# Worked Designs: A Nanobody Against a Cold Shock Domain Protein

The target is a cold shock domain-containing protein from Cryomorphaceae, and the sequence shown may be only one domain of it. Cold shock domains are small, barrel-shaped folds best known for binding nucleic acids. The binder is a nanobody, a single antibody domain that meets its target mainly through three loops, CDR1, CDR2 and CDR3.

Target sequence: MSADKELRKGKVKFYIDEKLFGFLNDLETDREIYIPVAGLIDEIRKNDIVSYREVDGTNGPEAIDVKITKL

Starting binder sequence: QVQLVESGGGLVRTGGSLRLSCAASGSTSGLGPFKWYRQAPGLQREWIATILSTGRTFYASSVEGRFTGSRENEETVYLYLNNLEPEDTAVYYCEVYDRDDDRWYWGQGTQVTVSS

Residues are numbered sequentially along each chain as shown. The structures and outcomes here are all computed: a model judges each interface, and no binding has been measured.

The site on the target mixes greasy and charged surface. Val37 and Ala38 lie in a short helical stretch, Leu20 lies in a strand, and Ile41 sits in the loop that follows the helix. Around them are the acids Asp17, Asp42, Glu43 and Asp65, along with two basic residues, Arg53 and Lys67.

In the starting model, the binder's CDR1 places Pro33 against Ile41, while the side chain of Lys35 hydrogen-bonds to the backbone of Ala38. Trp47, a framework residue, covers Val37 and Ala38. CDR2 supplies Leu52, Thr54, Arg56 and Phe58, and CDR3 supplies Tyr97, Arg99, Asp102 and Trp104. Thr54 hydrogen-bonds to Glu43; Trp104 rests on Ile41 and hydrogen-bonds to Asp65.

Each design below makes one replacement in the current lead, which at first is the starting binder. A design that is predicted to improve on the lead takes its place.

## 1. R56N

Position 56 of the binder is in CDR2. What does R56N do to the binder's predicted affinity for the target?

Prediction: Nothing meaningful; affinity holds about steady, and the starting binder remains the current lead. Arg56 forms salt bridges with the target's Asp17 and Glu43 and also lies against Glu43. Asn56 is shorter and uncharged, and it keeps only a hydrogen bond to Glu43. The likely inference is that a polar partner for Glu43 can stand in for the full positive charge here.

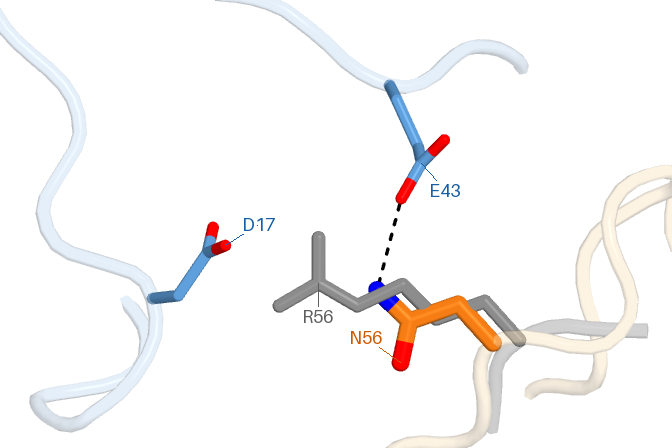
Close-up of R56N, with the old side chain in gray, the new one in orange and the target's Asp17 and Glu43 in blue. Only one of the repeated predictions is pictured each time, with dashes for its possible hydrogen bonds; the discussion ignores those that don't recur across predictions.

## 2. F58I

Phe58 is also in CDR2. With respect to the target, is the F58I variant predicted to be an improvement on the current lead?

Prediction: No, a step backward, so the lead is unchanged. Phe58 fills a greasy patch formed by the target's Leu20 and Val37. For Ile58 the model offers no placement it trusts, so the new contacts can't be read. Ile is still greasy but has no aromatic ring, and the loss of that broad, flat surface may be what costs the design.

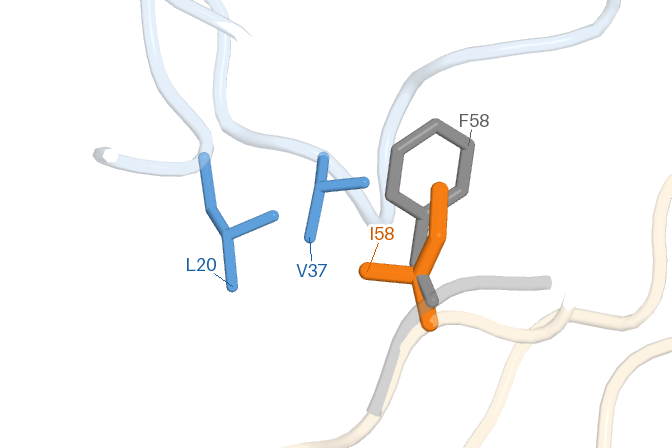
Close-up of F58I, with the target's Leu20 and Val37.

## 3. R56F

This design returns to CDR2 position 56, where the lead still carries Arg. Is predicted binding gained or reduced with R56F?

Prediction: Reduced, and the current lead stays in place. Arg56 pairs with two target acids, Asp17 and Glu43. Phe56 has no dependable modelled position, so its contacts are unknown. A plausible reason for the loss is that a purely greasy ring can neither pair with nor hydrogen-bond to those carboxylates.

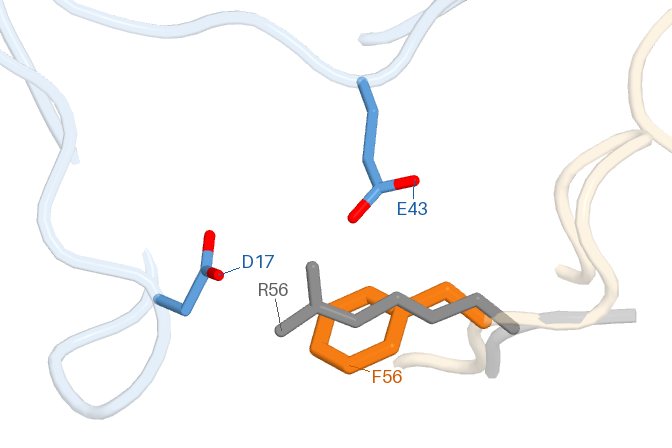
Close-up of R56F, with the target's Asp17 and Glu43.

## 4. R99M

Arg99 belongs to CDR3. True or false: R99M is predicted to make the binder a weaker binder of the target.

Prediction: True, it becomes weaker, and Arg99 is kept in the lead. Arg99 forms a salt bridge with the target's Asp42. Met99 is similarly long and flexible but carries no charge, and the model can't settle on where it goes. The drop probably reflects the lost pairing of opposite charges.

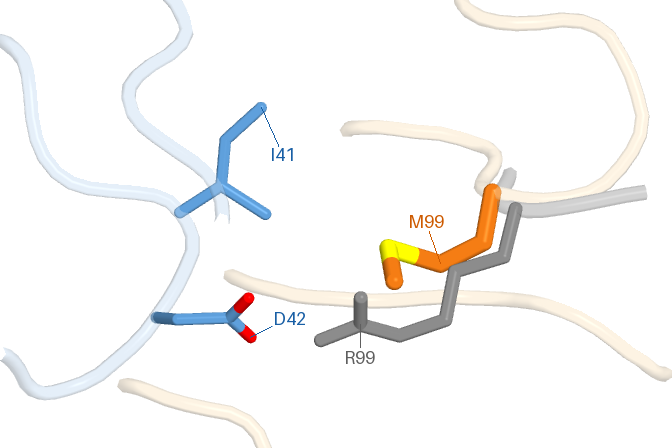
Close-up of R99M, with the target's Ile41 and Asp42.

## 5. K35Y

Lys35 is in CDR1. Is the K35Y variant predicted to bind the target more strongly?

Prediction: No, it appears to bind much more weakly, and the lead is untouched. The side chain of Lys35 hydrogen-bonds to the backbone of the target's Ala38. What Tyr35 does instead is unclear, because its modelled pose is not reliable. Tyr swaps a slim, flexible chain for a wide, rigid ring, and that change of shape may be poorly tolerated at this spot.

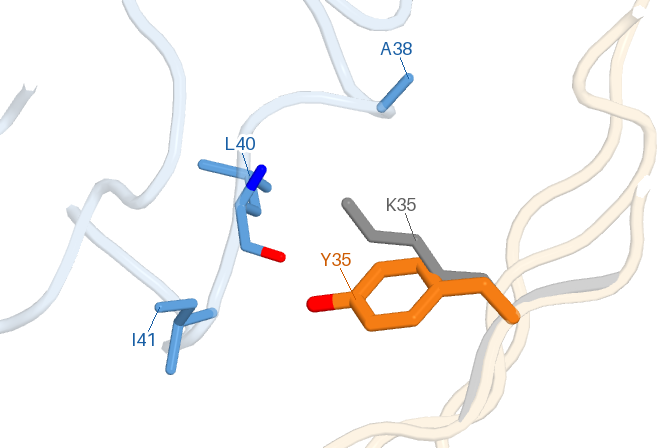
Close-up of K35Y, with the variant laid onto the earlier design's pose beside the target's Ala38, Leu40 and Ile41.

## 6. D102Y

Asp102 is in CDR3. Say whether D102Y raises predicted binding.

Prediction: It doesn't; it lowers it, and Asp102 stays in the lead. Asp102 forms salt bridges with the target's two basic residues, Arg53 and Lys67. The model gives no firm position for Tyr102. Tyr is neutral, so the likely cost is the negative charge that answered those two positive ones.

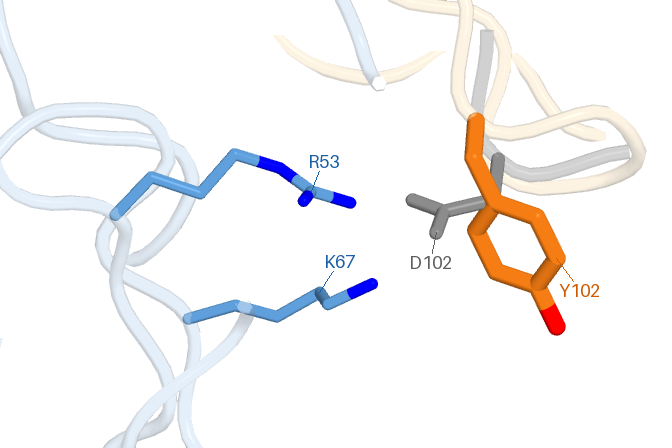
Close-up of D102Y, with the target's Arg53 and Lys67.

## 7. D102W

The same CDR3 position now receives a larger aromatic. What does D102W do to the binder's predicted affinity for the target?

Prediction: Lowers it, leaving the current lead as it was. The old contacts are again the salt bridges from Asp102 to the target's Arg53 and Lys67, and the placement of Trp102 is too uncertain to interpret. Trp is also uncharged, so the loss of a negative charge remains the simplest explanation.

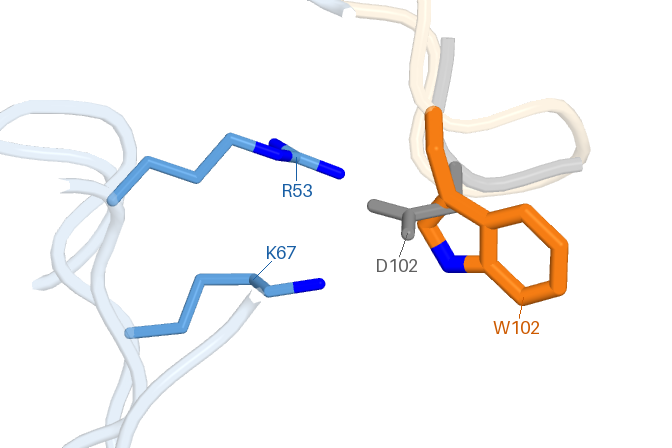
Close-up of D102W, with the target's Arg53 and Lys67.

## 8. R56G

At CDR2 position 56, this replacement removes the side chain altogether. With respect to the target, would R56G be a predicted improvement on the current lead?

Prediction: No, a step backward; the lead keeps Arg56. The salt bridges to the target's Asp17 and Glu43 depend on Arg56's side chain, and Gly has none to offer. The model's pose around Gly56 is not one to rely on, but the absence of any group able to reach Glu43 is a reasonable explanation.

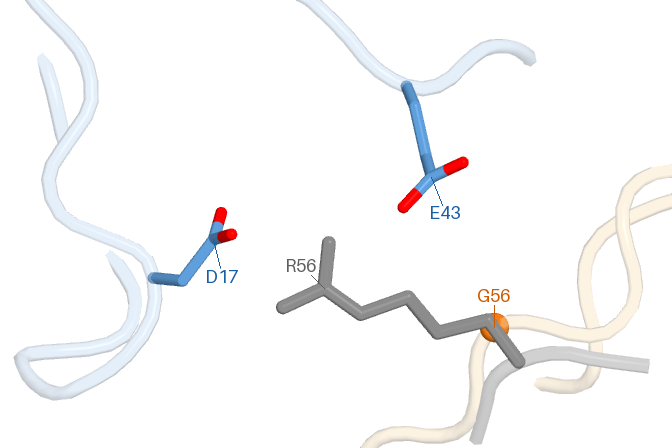
Close-up of R56G, with the target's Asp17 and Glu43.

## 9. Y97D

Tyr97 sits in CDR3. Is predicted binding gained or reduced with Y97D?

Prediction: Reduced, and by a large margin, so the lead does not change. Tyr97 does two jobs: it covers the target's Ile41 and hydrogen-bonds to Lys67. Asp97 has no trustworthy modelled contacts. Its negative charge might seem suited to Lys67, but Asp is small and polar and probably can't replace the ring over Ile41.

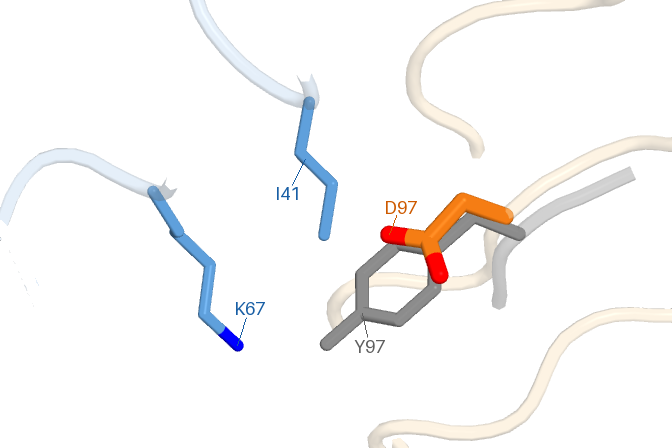
Close-up of Y97D, with the target's Ile41 and Lys67.

## 10. L52V

Leu52 is in CDR2. True or false: L52V is predicted to make the binder a weaker binder of the target.

Prediction: True, it becomes weaker, and Leu52 remains in the lead. Leu52 lies against the target's Glu43. Val is just as greasy, but it is shorter and branches right beside the backbone. That difference in shape may matter here, although the model shows no clear resting place for Val52 that would confirm it.

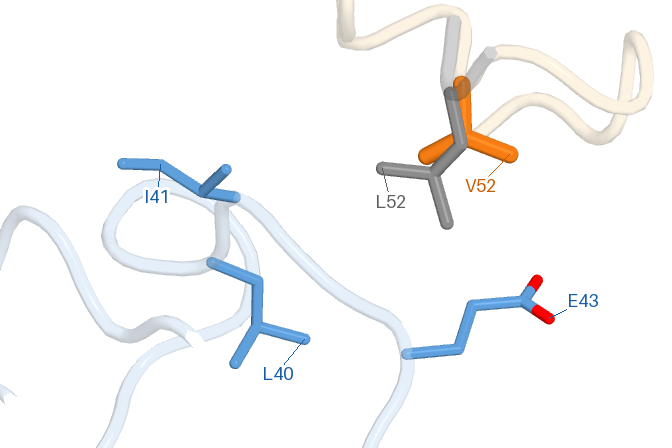
Close-up of L52V, with the target's Leu40, Ile41 and Glu43.

## 11. R56H

Position 56 in CDR2 is tried again, starting from Arg. Is the R56H variant predicted to bind the target more strongly?

Prediction: Yes, it appears to bind more strongly, and it becomes the current lead. Arg56's salt bridges to the target's Asp17 and Glu43 give way to a hydrogen bond from His56 to Glu43, with the ring resting against the same residue. Nearby, the binder's Phe58 gains contact with Leu40 while Trp47 loses contact with Ala38. His probably suits the spot because it combines a polar group with a flat ring.

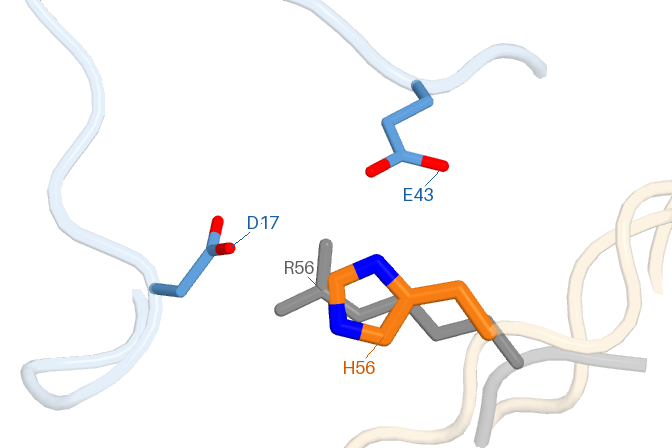
Close-up of R56H, with the target's Asp17 and Glu43.

## 12. Y97H

The lead now carries His56, and the replacement falls at Tyr97 in CDR3. Say whether Y97H raises predicted binding.

Prediction: It doesn't; it lowers it sharply, and the His56 design stays in the lead. In this lead Tyr97 lies against the target's Ile41 and Lys67 and hydrogen-bonds to Lys67. His97 is aromatic too, yet it gets no dependable pose. Being smaller and more polar than Tyr, it probably covers Ile41 less well.

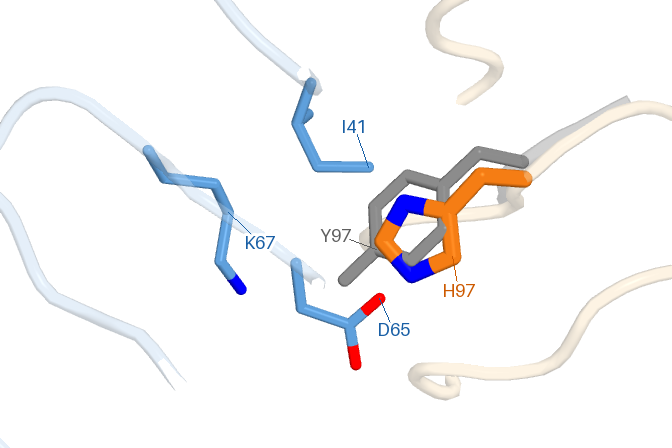
Close-up of Y97H, with the variant laid onto the earlier design's pose beside the target's Ile41, Asp65 and Lys67.

## 13. L52I

Leu52 in CDR2 is replaced by a residue of the same size. What does L52I do to the binder's predicted affinity for the target?

Prediction: Lowers it, by a wide margin, and the lead keeps Leu52. Leu52 rests on the target's Glu43, while the contacts of Ile52 can't be read with confidence. Leu and Ile have the same atoms in a different arrangement, so size and greasiness can't explain the result. As with Val, the branch next to the backbone is the likelier culprit.

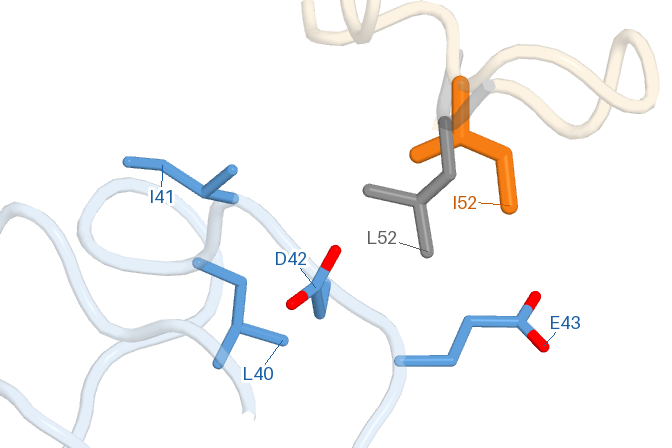
Close-up of L52I, with the target's Leu40, Ile41, Asp42 and Glu43.

## 14. L52F

Leu52 now gives way to an aromatic residue. With respect to the target, is the L52F variant predicted to be an improvement on the current lead?

Prediction: Yes, an improvement, and it takes over as the current lead. Where Leu52 touches only the target's Glu43, Phe52 spreads over Leu40, Asp42 and Glu43. Trp47 regains contact with Ala38, while Phe58 gives up Leu40. The larger greasy surface of Phe is the probable source of the gain.

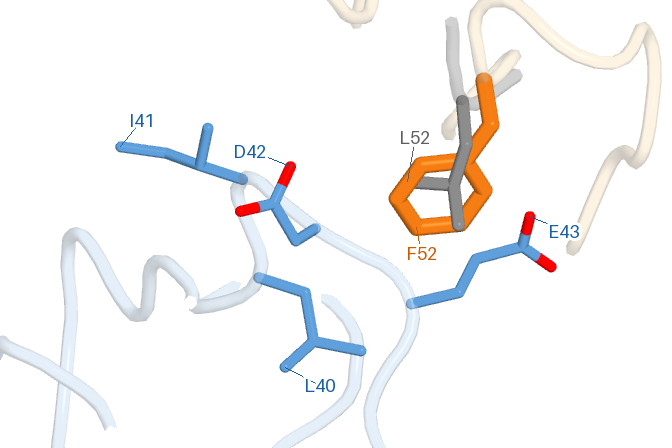
Close-up of L52F, with the target's Leu40, Ile41, Asp42 and Glu43.

## 15. F52Y

The lead now has Phe52 in CDR2, and this replacement adds a single hydroxyl to its ring. Is predicted binding gained or reduced with F52Y?

Prediction: Reduced, and heavily, so Phe52 stays. Tyr52 still lies against the target's Asp42 and Glu43 but loses Leu40, and the neighboring Thr54 loses its hydrogen bond to Glu43. The added polar group may sit badly in a spot where Phe met greasy Leu40, though such a large drop is more than these contacts fully explain.

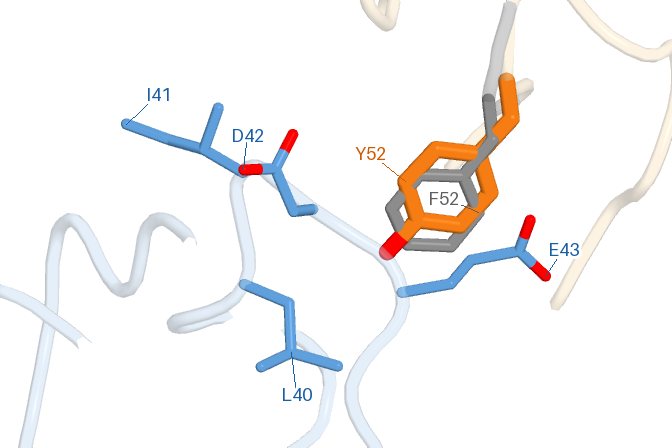
Close-up of F52Y, with the target's Leu40, Ile41, Asp42 and Glu43.

## 16. R99I

Arg99 in CDR3 is tested again, now alongside Phe52 and His56. True or false: R99I is predicted to make the binder a weaker binder of the target.

Prediction: True, it becomes weaker, and the lead retains Arg99. The salt bridge from Arg99 to the target's Asp42 disappears, and Ile99 finds no lasting contact with the target to replace it. As with Met, a greasy side chain brings no charge to set against the acid, which is the likely reason for the loss.

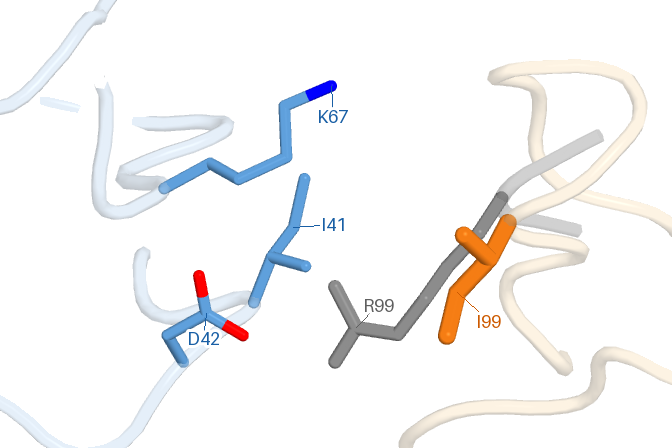
Close-up of R99I, with the target's Ile41, Asp42 and Lys67.

## 17. F52W

Phe52 in CDR2 is exchanged for the largest aromatic residue. Is the F52W variant predicted to bind the target more strongly?

Prediction: No, it appears to bind far more weakly, and Phe52 remains in the lead. Phe52 covers the target's Leu40, Asp42 and Glu43, whereas Trp52 can't be placed with any certainty. Trp's double ring may simply be too big for the space that Phe occupies.

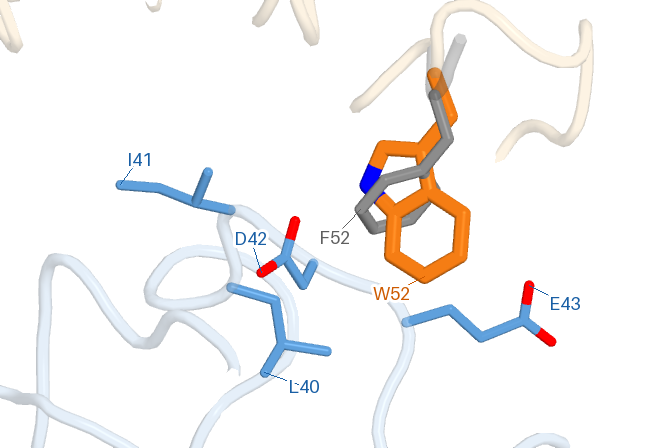
Close-up of F52W, with the target's Leu40, Ile41, Asp42 and Glu43.

## 18. T50I

Thr50 is in CDR2, at the edge of the interface. Say whether T50I raises predicted binding.

Prediction: It does, and the design becomes the current lead. Thr50 only grazes the target's Val37; Ile50 makes similarly light contact with Val37 and also Leu40. Exchanging a polar hydroxyl for more greasy surface plausibly suits these two greasy neighbors, but contacts this faint leave much of the gain unexplained.

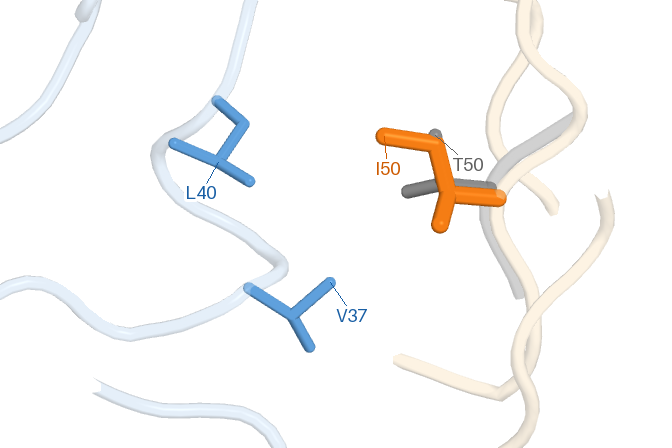
Close-up of T50I, with the target's Val37 and Leu40.

## 19. F58Y

Phe58 in CDR2 is replaced by its hydroxyl-bearing relative, in a lead that now holds Ile50, Phe52 and His56. What does F58Y do to the binder's predicted affinity for the target?

Prediction: Nothing meaningful; affinity is about the same, and Phe58 is kept. In this lead Phe58 lies against the target's Asp17 and Leu20, and Tyr58 keeps Leu20 but not Asp17. The shared aromatic ring is probably what matters, with the hydroxyl adding little either way.

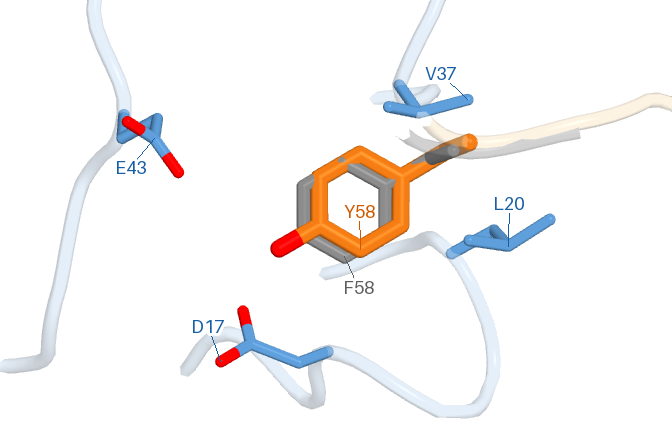
Close-up of F58Y, with the target's Asp17, Leu20, Val37 and Glu43.

## The final lead

The best design overall is the one carrying T50I, L52F and R56H together. It is predicted to bind far better than the starting binder, and the model is confident in its interface.

Final binder sequence: QVQLVESGGGLVRTGGSLRLSCAASGSTSGLGPFKWYRQAPGLQREWIAIIFSTGHTFYASSVEGRFTGSRENEETVYLYLNNLEPEDTAVYYCEVYDRDDDRWYWGQGTQVTVSS

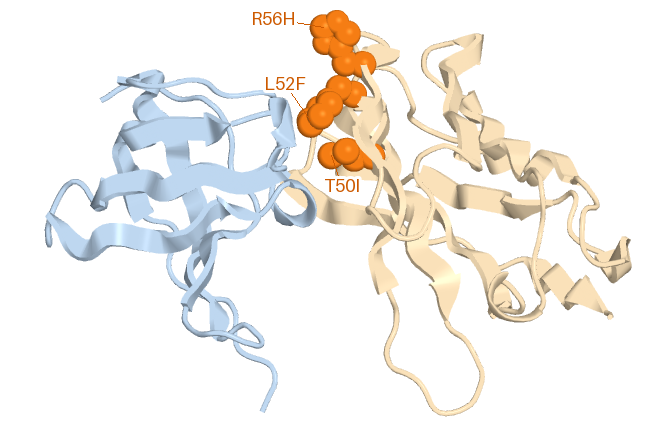
The whole final complex, with the target in pale blue, the binder in pale orange and the side chains that differ from the start as orange spheres.

## What this target wants from a binder

The predictions favor a binder that matches the site's mixture of greasy patches and charges, and CDR2 is where all the gains arise. At position 52 they favor Phe, which reaches the target's Leu40, Asp42 and Glu43. Leu is workable, but Val, Ile, Tyr and Trp all cost binding, so this position seems to demand a particular shape as well as greasiness. Val was tried beside Arg56 and the others beside His56, so comparisons among them are not perfectly matched.

At position 56, the predictions favor a side chain that can hydrogen-bond to Glu43. His does best, Arg and Asn are about level, and Phe and Gly fall behind. At position 58 they favor an aromatic ring near Leu20: Phe and Tyr are about equal, while Ile is worse. Ile at position 50 helps, for reasons the light contacts only partly show.

In CDR3, Tyr97 appears hard to replace, since both Asp and His cost a great deal where it meets Ile41 and Lys67. Arg99 seems to earn its place by its positive charge opposite Asp42, as neither Met nor Ile substitutes for it. Asp102 faces Lys67, and in the starting model Arg53 too; a negative charge looks useful there, though only Tyr and Trp were tried in its place. In CDR1, Lys35 is best left alone, on the evidence of a single costly replacement.

Pro33, Trp47, Thr54 and Trp104 also touch the target in the final model, but none was replaced, so their importance is untested. The main things to avoid are removing a charge that faces an opposite charge, putting a purely greasy side chain opposite Glu43 at position 56, and assuming that a similar or larger residue will fit where Phe52 does.